Substitutions in a minibinder against a bacterial nucleotidyltransferase domain-containing protein

The surface covered by this binder ran along a helix, across the neighbouring strand residues and out to a loop, mixing hydrophobic side chains with charged ones. It belonged to a bacterial nucleotidyltransferase domain-containing protein.

Target sequence: MDKRTILNIAQKYINIVSEKYIIEKAFLFGSFAKRKEKKHSDIDIAIVLMNISDFFKVQLDLMKLRRRVDLRIEPHLFSIEDFNETNPLASKIMKTGVELKIKSTTAQQSA

Starting binder, 83 residues: MTREEIKEYGAGILKVFAFRMNNPKEPALKTLETNQERFVKVFGGDEKEMKRLFKELAAEAIEFIPNPEVREKFRKALKELKN

This is the structural model for those sequences.
Amino acid sequence: MDKRTILNIAQKYINIVSEKYIIEKAFLFGSFAKRKEKKHSDIDIAIVLMNISDFFKVQLDLMKLRRRVDLRIEPHLFSIEDFNETNPLASKIMKTGVELKIKSTTAQQSA
Amino acid sequence: MTREEIKEYGAGILKVFAFRMNNPKEPALKTLETNQERFVKVFGGDEKEMKRLFKELAAEAIEFIPNPEVREKFRKALKELKN
């Protein structure tokens, strides 16, 4: 699957998520499909929210929403507090990830 | 939601959570207790069964915690966690 197709999948997913959540930032970052034993490559998407009152509920909802787009999507939920250089994963995403576009005109729910 | 779906989503949620546990702000046992209650609330069903399932899934997820000292604190705390 080419990079353009993966980017379109990720962007479609973020558009759907933005209908329910106020997203501060979102990134497509490198899938590290580490072993052939895995059935498919992950499409790793970081979703950064201002506030997260219930991590389990939001993360679960993000996992369910991939059904409307592509089951290879692996969402990674962050608060803005955790998305900084002191978090090794967040730091790598900021350095190597592709920032996704966030719709500013969509009606949204606070997380 | 089927039991298999609960196990799949539960394992996925706890794995993402474990990657974030490198520098916990609260004692490991309190963190486990809070998240066990949240797990039960989110997935519903029989409380005792869901608490036991949480412990089972948490045992596997803890192994993904990057910092070995933090990982060991969570292993010990999990043994103390009530079902």
């Amino acid at each position: 699957m080419d990079k353009r197709t993966i980017l379109n999948i990720a962007q479609k997913y973020i558009n759907i998520v933005s209908e329910k959540y106020i997203i501060e930032k979102a990134f497509l970052f490198g899938s590290f499909a580490k072993r052939k034993e895995k059935k498919h490559s992950d499409i790793d998407i970081a979703i950064v929210l201002m506030n997260i009152s219930d991590f389990f509920k939001v993360q679960l909802d993000l996992m369910k929403l991939r059904r409307r787009v592509d089951l290879r999507i692996e969402p990674h939920l962050f608060s803005i507090e955790d998305f900084n250089e002191t978090n090794p994963l967040a730091s790598k995403i900021m350095k190597t990830g592709v920032e996704l576009k966030i719709k500013s005109t969509t009606a949204q729910q606070s997380a | 939601m089927t039991r298999e779906e609960i196990k799949e989503y539960g394992a996925g949620i706890l794995k993402v959570f474990a990657f974030r546990m490198n520098n916990p702000k609260e004692p490991a046992l309190k963190t486990l207790e809070t998240n066990q209650e949240r797990f039960v609330k989110v997935f519903g069903g029989d409380e005792k069964e869901m608490k036991r399932l949480f412990k089972e899934l948490a045992a596997e997820a803890i192994e993904f915690i990057p910092n070995p000292e933090v990982r060991e604190k969570f292993r010990k705390a999990l043994k103390e966690l009530k079902n």

The structures and binding outcomes here are all predictions, with no experimental measurements behind them.

At the start, the binder's first helix laid Tyr9, Ile13, Val16 and Phe17 along the target helix bearing Phe55, Phe56, Gln59, Leu60 and Met63. Its second helix also covered target Phe56 and Leu60. Each mutant was made from the best design so far, called the baseline.

Per the model, Val16→Arg probably left affinity about the same. Valine had rested against target Phe55 and Gln59. Arginine gave up Phe55 but reached His76 and formed a salt bridge with Glu74, apparently an even trade, and the baseline stayed.

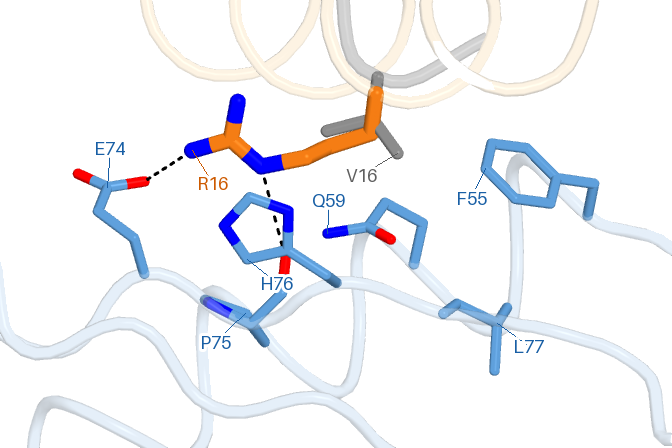
Val16→Arg near target Phe55, Glu74 and His76, with the old side chain gray, the new one orange and target residues blue. Only one of the repeated predictions is pictured each time, with dashes for its possible hydrogen bonds; some don't hold up in repeat predictions, and the text doesn't count them.

The next mutant carried Arg20→Lys, and its predicted grip was essentially unchanged. Lysine stayed against target Phe55 but swapped the Asp82 salt bridge for a hydrogen bond to the Leu77 backbone. It was not adopted.

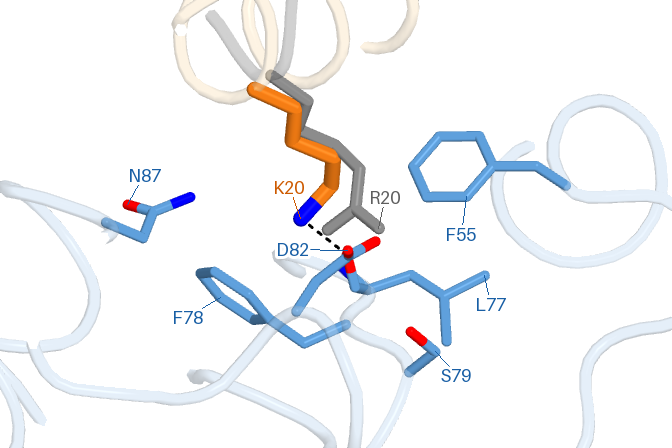
Arg20→Lys beside target Phe55, Leu77 and Asp82.

Expected affinity after Ile13→Gln was sharply reduced. Isoleucine had sat among target Phe56, Gln59 and Leu60, and the mutant could not be placed reliably. A polar amide probably suited this greasy spot poorly.

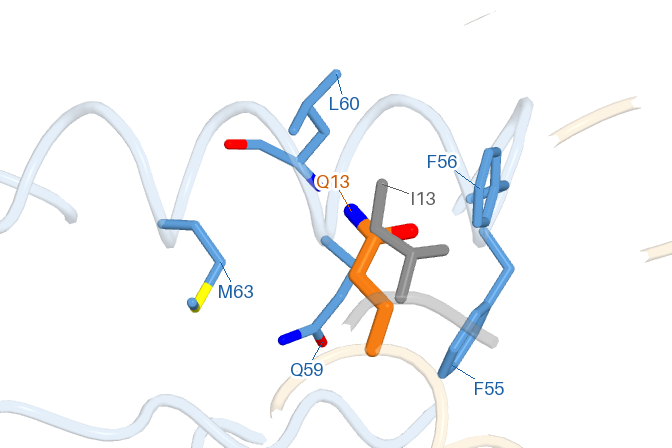
Ile13→Gln among target Phe56, Gln59 and Leu60.

Set against the baseline, Arg20→Thr was about equal in modelled binding. Threonine lost target Phe55 and Asp82 and only grazed Asn87, suggesting that the arginine contributed little in this setting. The starting design remained the baseline.

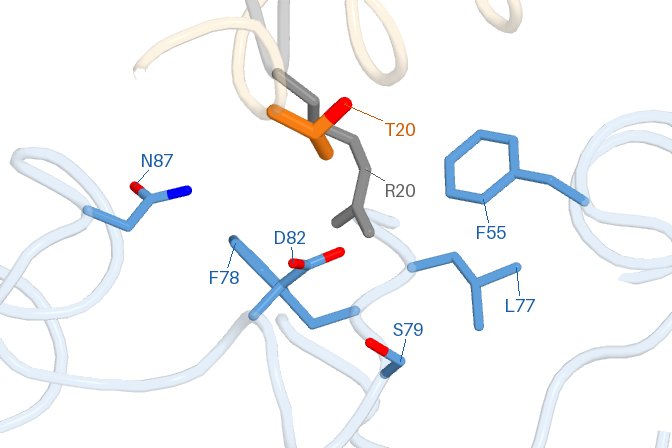
Arg20→Thr near target Phe55, Asp82 and Asn87.

According to the model, combining Val16→Arg, Arg20→Lys and Val42→Leu boosted affinity greatly, and this became the baseline. Arg16 lay against target Phe55 and Gln59 and hydrogen-bonded to His76, while Lys20 held Phe55 and Asp82. On the binder's second helix, Leu42 settled onto target Phe56, Lys57 and Leu60, which the shorter valine had hardly reached. The first two substitutions had been neutral separately, but leucine was never tried alone, so the gain may have needed the combination.

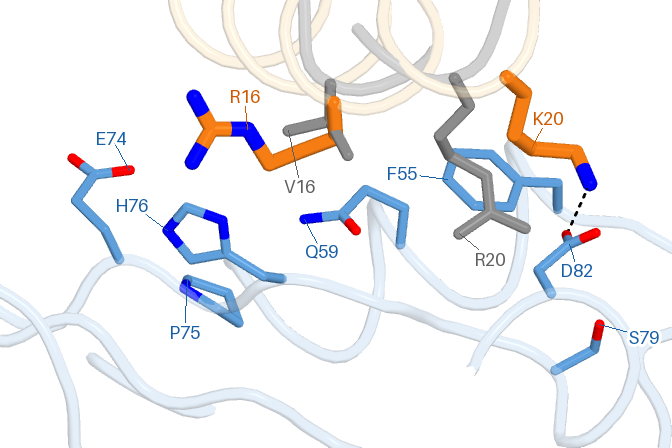
Val16→Arg and Arg20→Lys with target Phe55, His76 and Asp82.

The binder was then altered by Phe19→Gln, which tightened its predicted grip. Glutamine, late in the first helix, preserved the contact with target Leu89 and added a hydrogen bond to His76 that phenylalanine could not offer. Binder Lys20 also gained target Phe78, and binder Asn22 bonded to the target's Thr86 backbone, though binder Lys25 lost its salt bridge to target Glu81. Gln19 was carried forward.

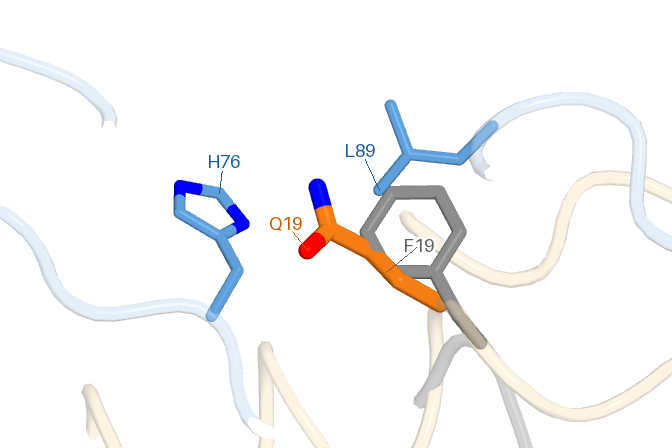
Phe19→Gln beside target His76 and Leu89.

Computed affinity after Phe43→His was reduced. Phenylalanine had only brushed target Leu60, and histidine made no lasting contact. So small a change did not readily explain the loss.

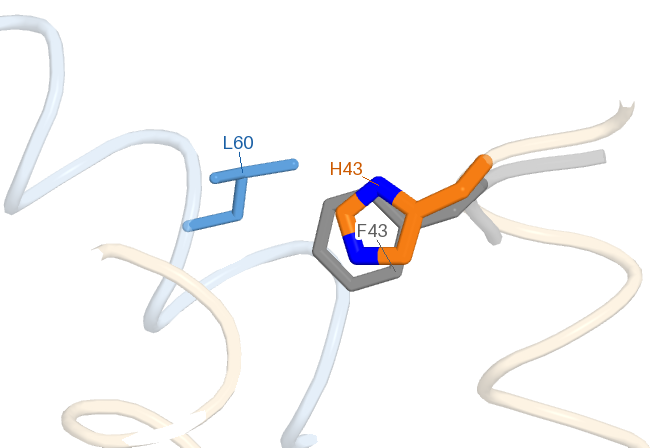
Phe43→His near target Leu60.

The Glu8→Tyr mutant was indistinguishable from the baseline in predicted binding and was not kept. A salt bridge to target Arg66 became a hydrogen bond, which may have been an adequate replacement.

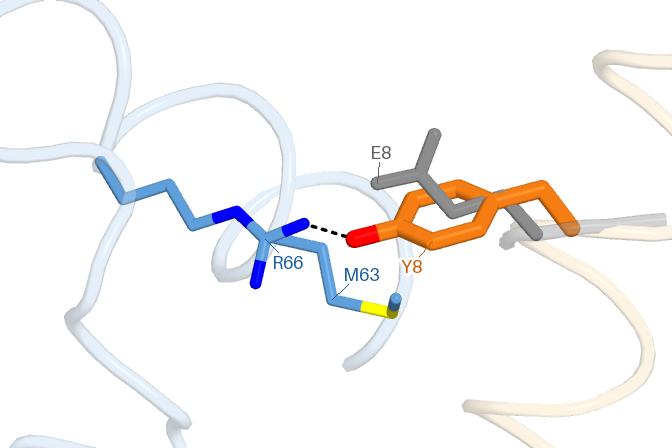
Glu8→Tyr near target Met63 and Arg66.

Per the model, Phe17→Pro, Gln19→Met and Phe39→Val together lowered affinity severely, leaving no trustworthy bound arrangement. Phe17 had covered target Phe55 and Phe56, Gln19 had bonded to His76, and Phe39 had skimmed Phe56. Proline lacks the backbone hydrogen a helix needs and may have disrupted the first helix, though its effect was not isolated.

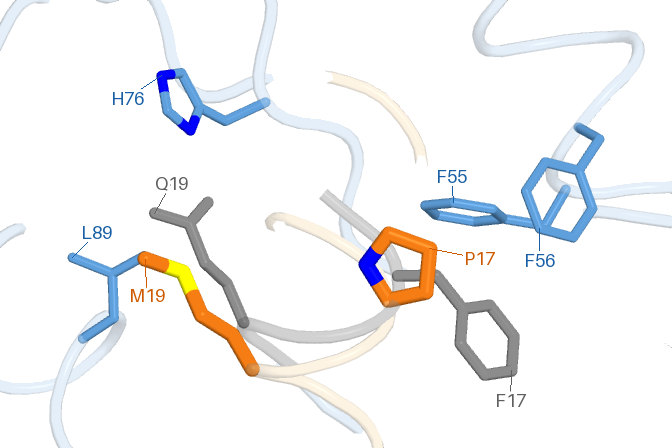
Phe17→Pro and Gln19→Met with target Phe55, Phe56, His76 and Leu89.

Another mutant combined Glu8→His, Gln19→Met and Leu42→Glu, and its modelled grip loosened. His8 made a hydrogen bond in place of the salt bridge to target Arg66, and Met19 lost the bond to target His76. Glu42 retained target Leu60 but let go of Phe56 and Lys57. A charge on that hydrophobic patch was one plausible cost among several.

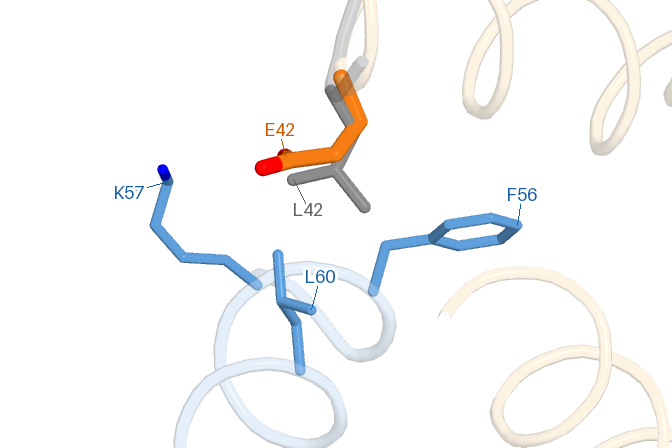
Leu42→Glu beside target Phe56, Lys57 and Leu60.

Predicted affinity after Ile13→Leu, Arg16→Tyr and Phe39→Tyr fell steeply. Leu13 kept target Phe56 but lost Gln59 and Leu60. Tyr16 spread over target Met63 and Pro75, while leaving Phe55 and trading the Glu74 salt bridge for a hydrogen bond. Binder position 39 remained marginal. Side-chain shape at 13 or charge at 16 may have mattered more than the added coverage.

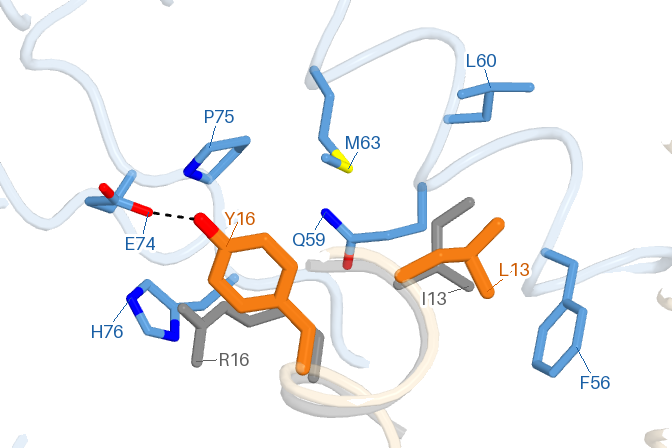
Arg16→Tyr and Ile13→Leu with target Phe56, Gln59, Leu60 and Glu74.

Compared with the baseline, the mutant with Tyr9→Glu, Arg16→Ser and Phe43→Leu was far inferior in computed binding. Glu9 paired with target Arg67 but lost the ring's contacts with Met63 and Lys64. Ser16 hydrogen-bonded to target Gln59 but fell short of Glu74 and His76. Closer contact between Leu43 and target Leu60 evidently did not compensate.

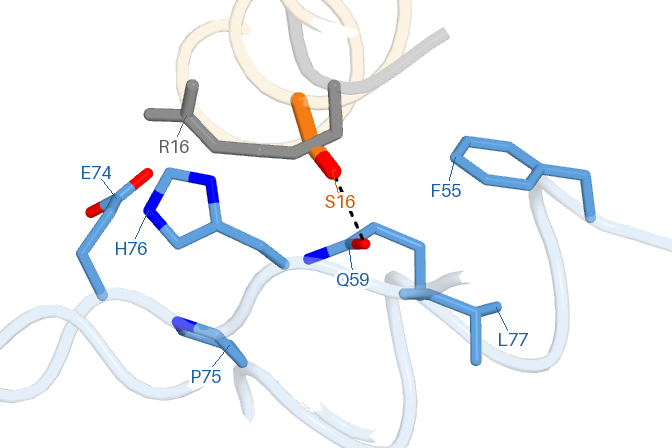
Arg16→Ser near target Gln59, Glu74 and His76.

The model indicated that Gln19→Trp, Asn35→Ile and Pro66→Phe together cut affinity heavily. Trp19 leaned on target His76 and Leu89 without the hydrogen bond, while Ile35 still met target Phe56. In a binder loop, Pro66 had rested on target Pro88, and phenylalanine found no stable partner there. Either loss could have contributed.

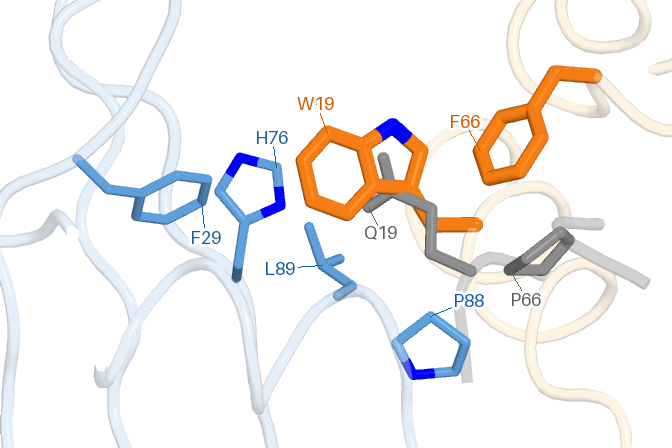
Gln19→Trp and Pro66→Phe with target His76, Pro88 and Leu89.

The binder next received Gly12→Trp, and its expected grip weakened greatly. Glycine had scarcely met target Met63. Tryptophan reached both Met63 and Glu74, but binder Tyr9 lost target Lys64 and binder Lys20 lost target Phe78. The bulky ring may have wedged the first helix out of position.

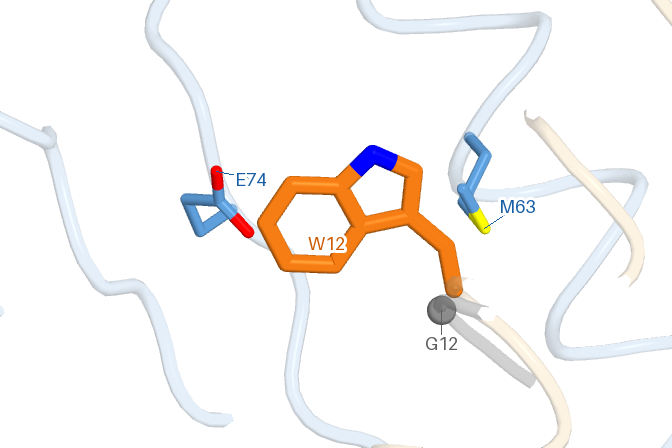
Gly12→Trp beside target Met63 and Glu74.

Modelled affinity after Tyr9→Asp was lower. Aspartate still touched target Leu60 and Met63 but lost Lys64 and the hydrogen bond to Arg67, and binder Glu8 lost its salt bridge to target Arg66. Even near these positive residues, a negative charge seemed a poor substitute for tyrosine's reach.

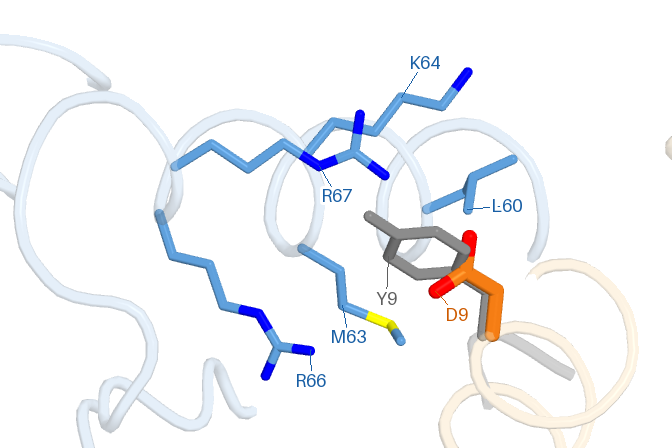
Tyr9→Asp among target Leu60, Met63, Lys64 and Arg67.

Set against the baseline, the combination of Tyr9→Phe, Lys20→Ala and Arg38→Ser was predicted to bind far more weakly. Phe9 lacked the hydroxyl that had bonded to target Arg67 and also lost Lys64. Ala20 gave up target Phe55 and Asp82, and Ser38 left target Phe56 for a hydrogen bond to Asp54. New hydrogen bonds elsewhere apparently fell short of covering these losses.

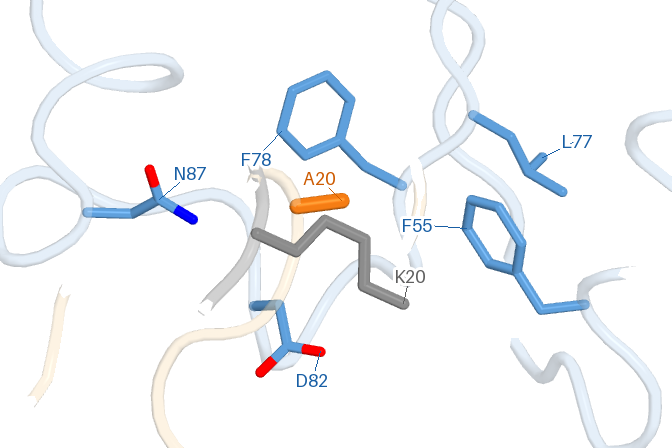
Lys20→Ala near target Phe55, Phe78 and Asp82.

Per the model, Glu8→Asp, Tyr9→Gln and Ile13→Tyr probably lowered affinity by a wide margin. The original residues had spanned the target helix from Phe56 to Arg67, and no dependable complex emerged without them. Crowding by Tyr13 was possible, but there were no new contacts to confirm it.

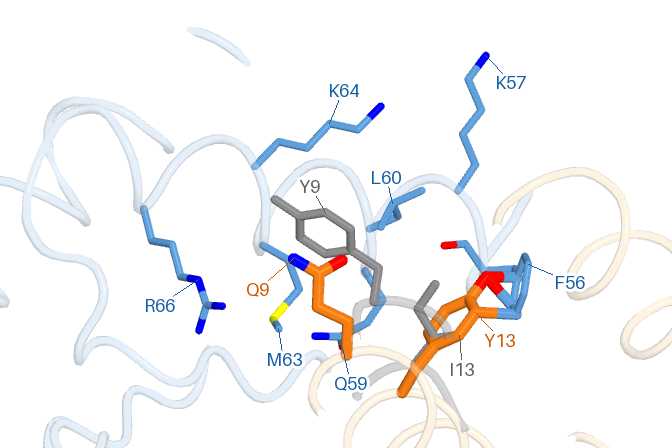
Ile13→Tyr and Tyr9→Gln with target Phe56, Leu60, Met63 and Lys64.

The best design overall carried Val16→Arg, Phe19→Gln, Arg20→Lys and Val42→Leu. It had a confidently modelled interface and was predicted to bind far better than the start.

Final sequence: MTREEIKEYGAGILKRFAQKMNNPKEPALKTLETNQERFVKLFGGDEKEMKRLFKELAAEAIEFIPNPEVREKFRKALKELKN

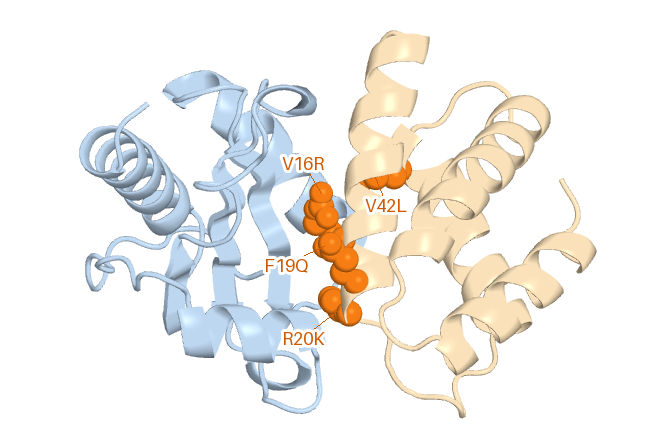
The final complex, with the target pale blue, the binder pale orange and side chains that differ from the start as orange spheres.

The predictions favored a binder that covered the target's Phe55, Phe56, Leu60 and Met63 with well-fitted hydrophobic side chains: isoleucine at 13, phenylalanine at 17, leucine at 42 and tyrosine at 9, whose hydroxyl also reached target Arg67. Beside that core, they favored glutamine at 19 for target His76 and, in company with Leu42, arginine at 16 and lysine at 20 facing target Glu74 and Asp82. Binder position 8 accepted either glutamate or tyrosine as a partner for target Arg66.

They disfavored bulk at binder position 12, a polar residue at 13, a short acid at 9 and histidine at 43. Proline in the first helix, a charge at 42 and replacement of binder Pro66 also looked risky, though each was seen only alongside other substitutions. Extra contacts were a poor bargain when they came at the expense of the existing fit.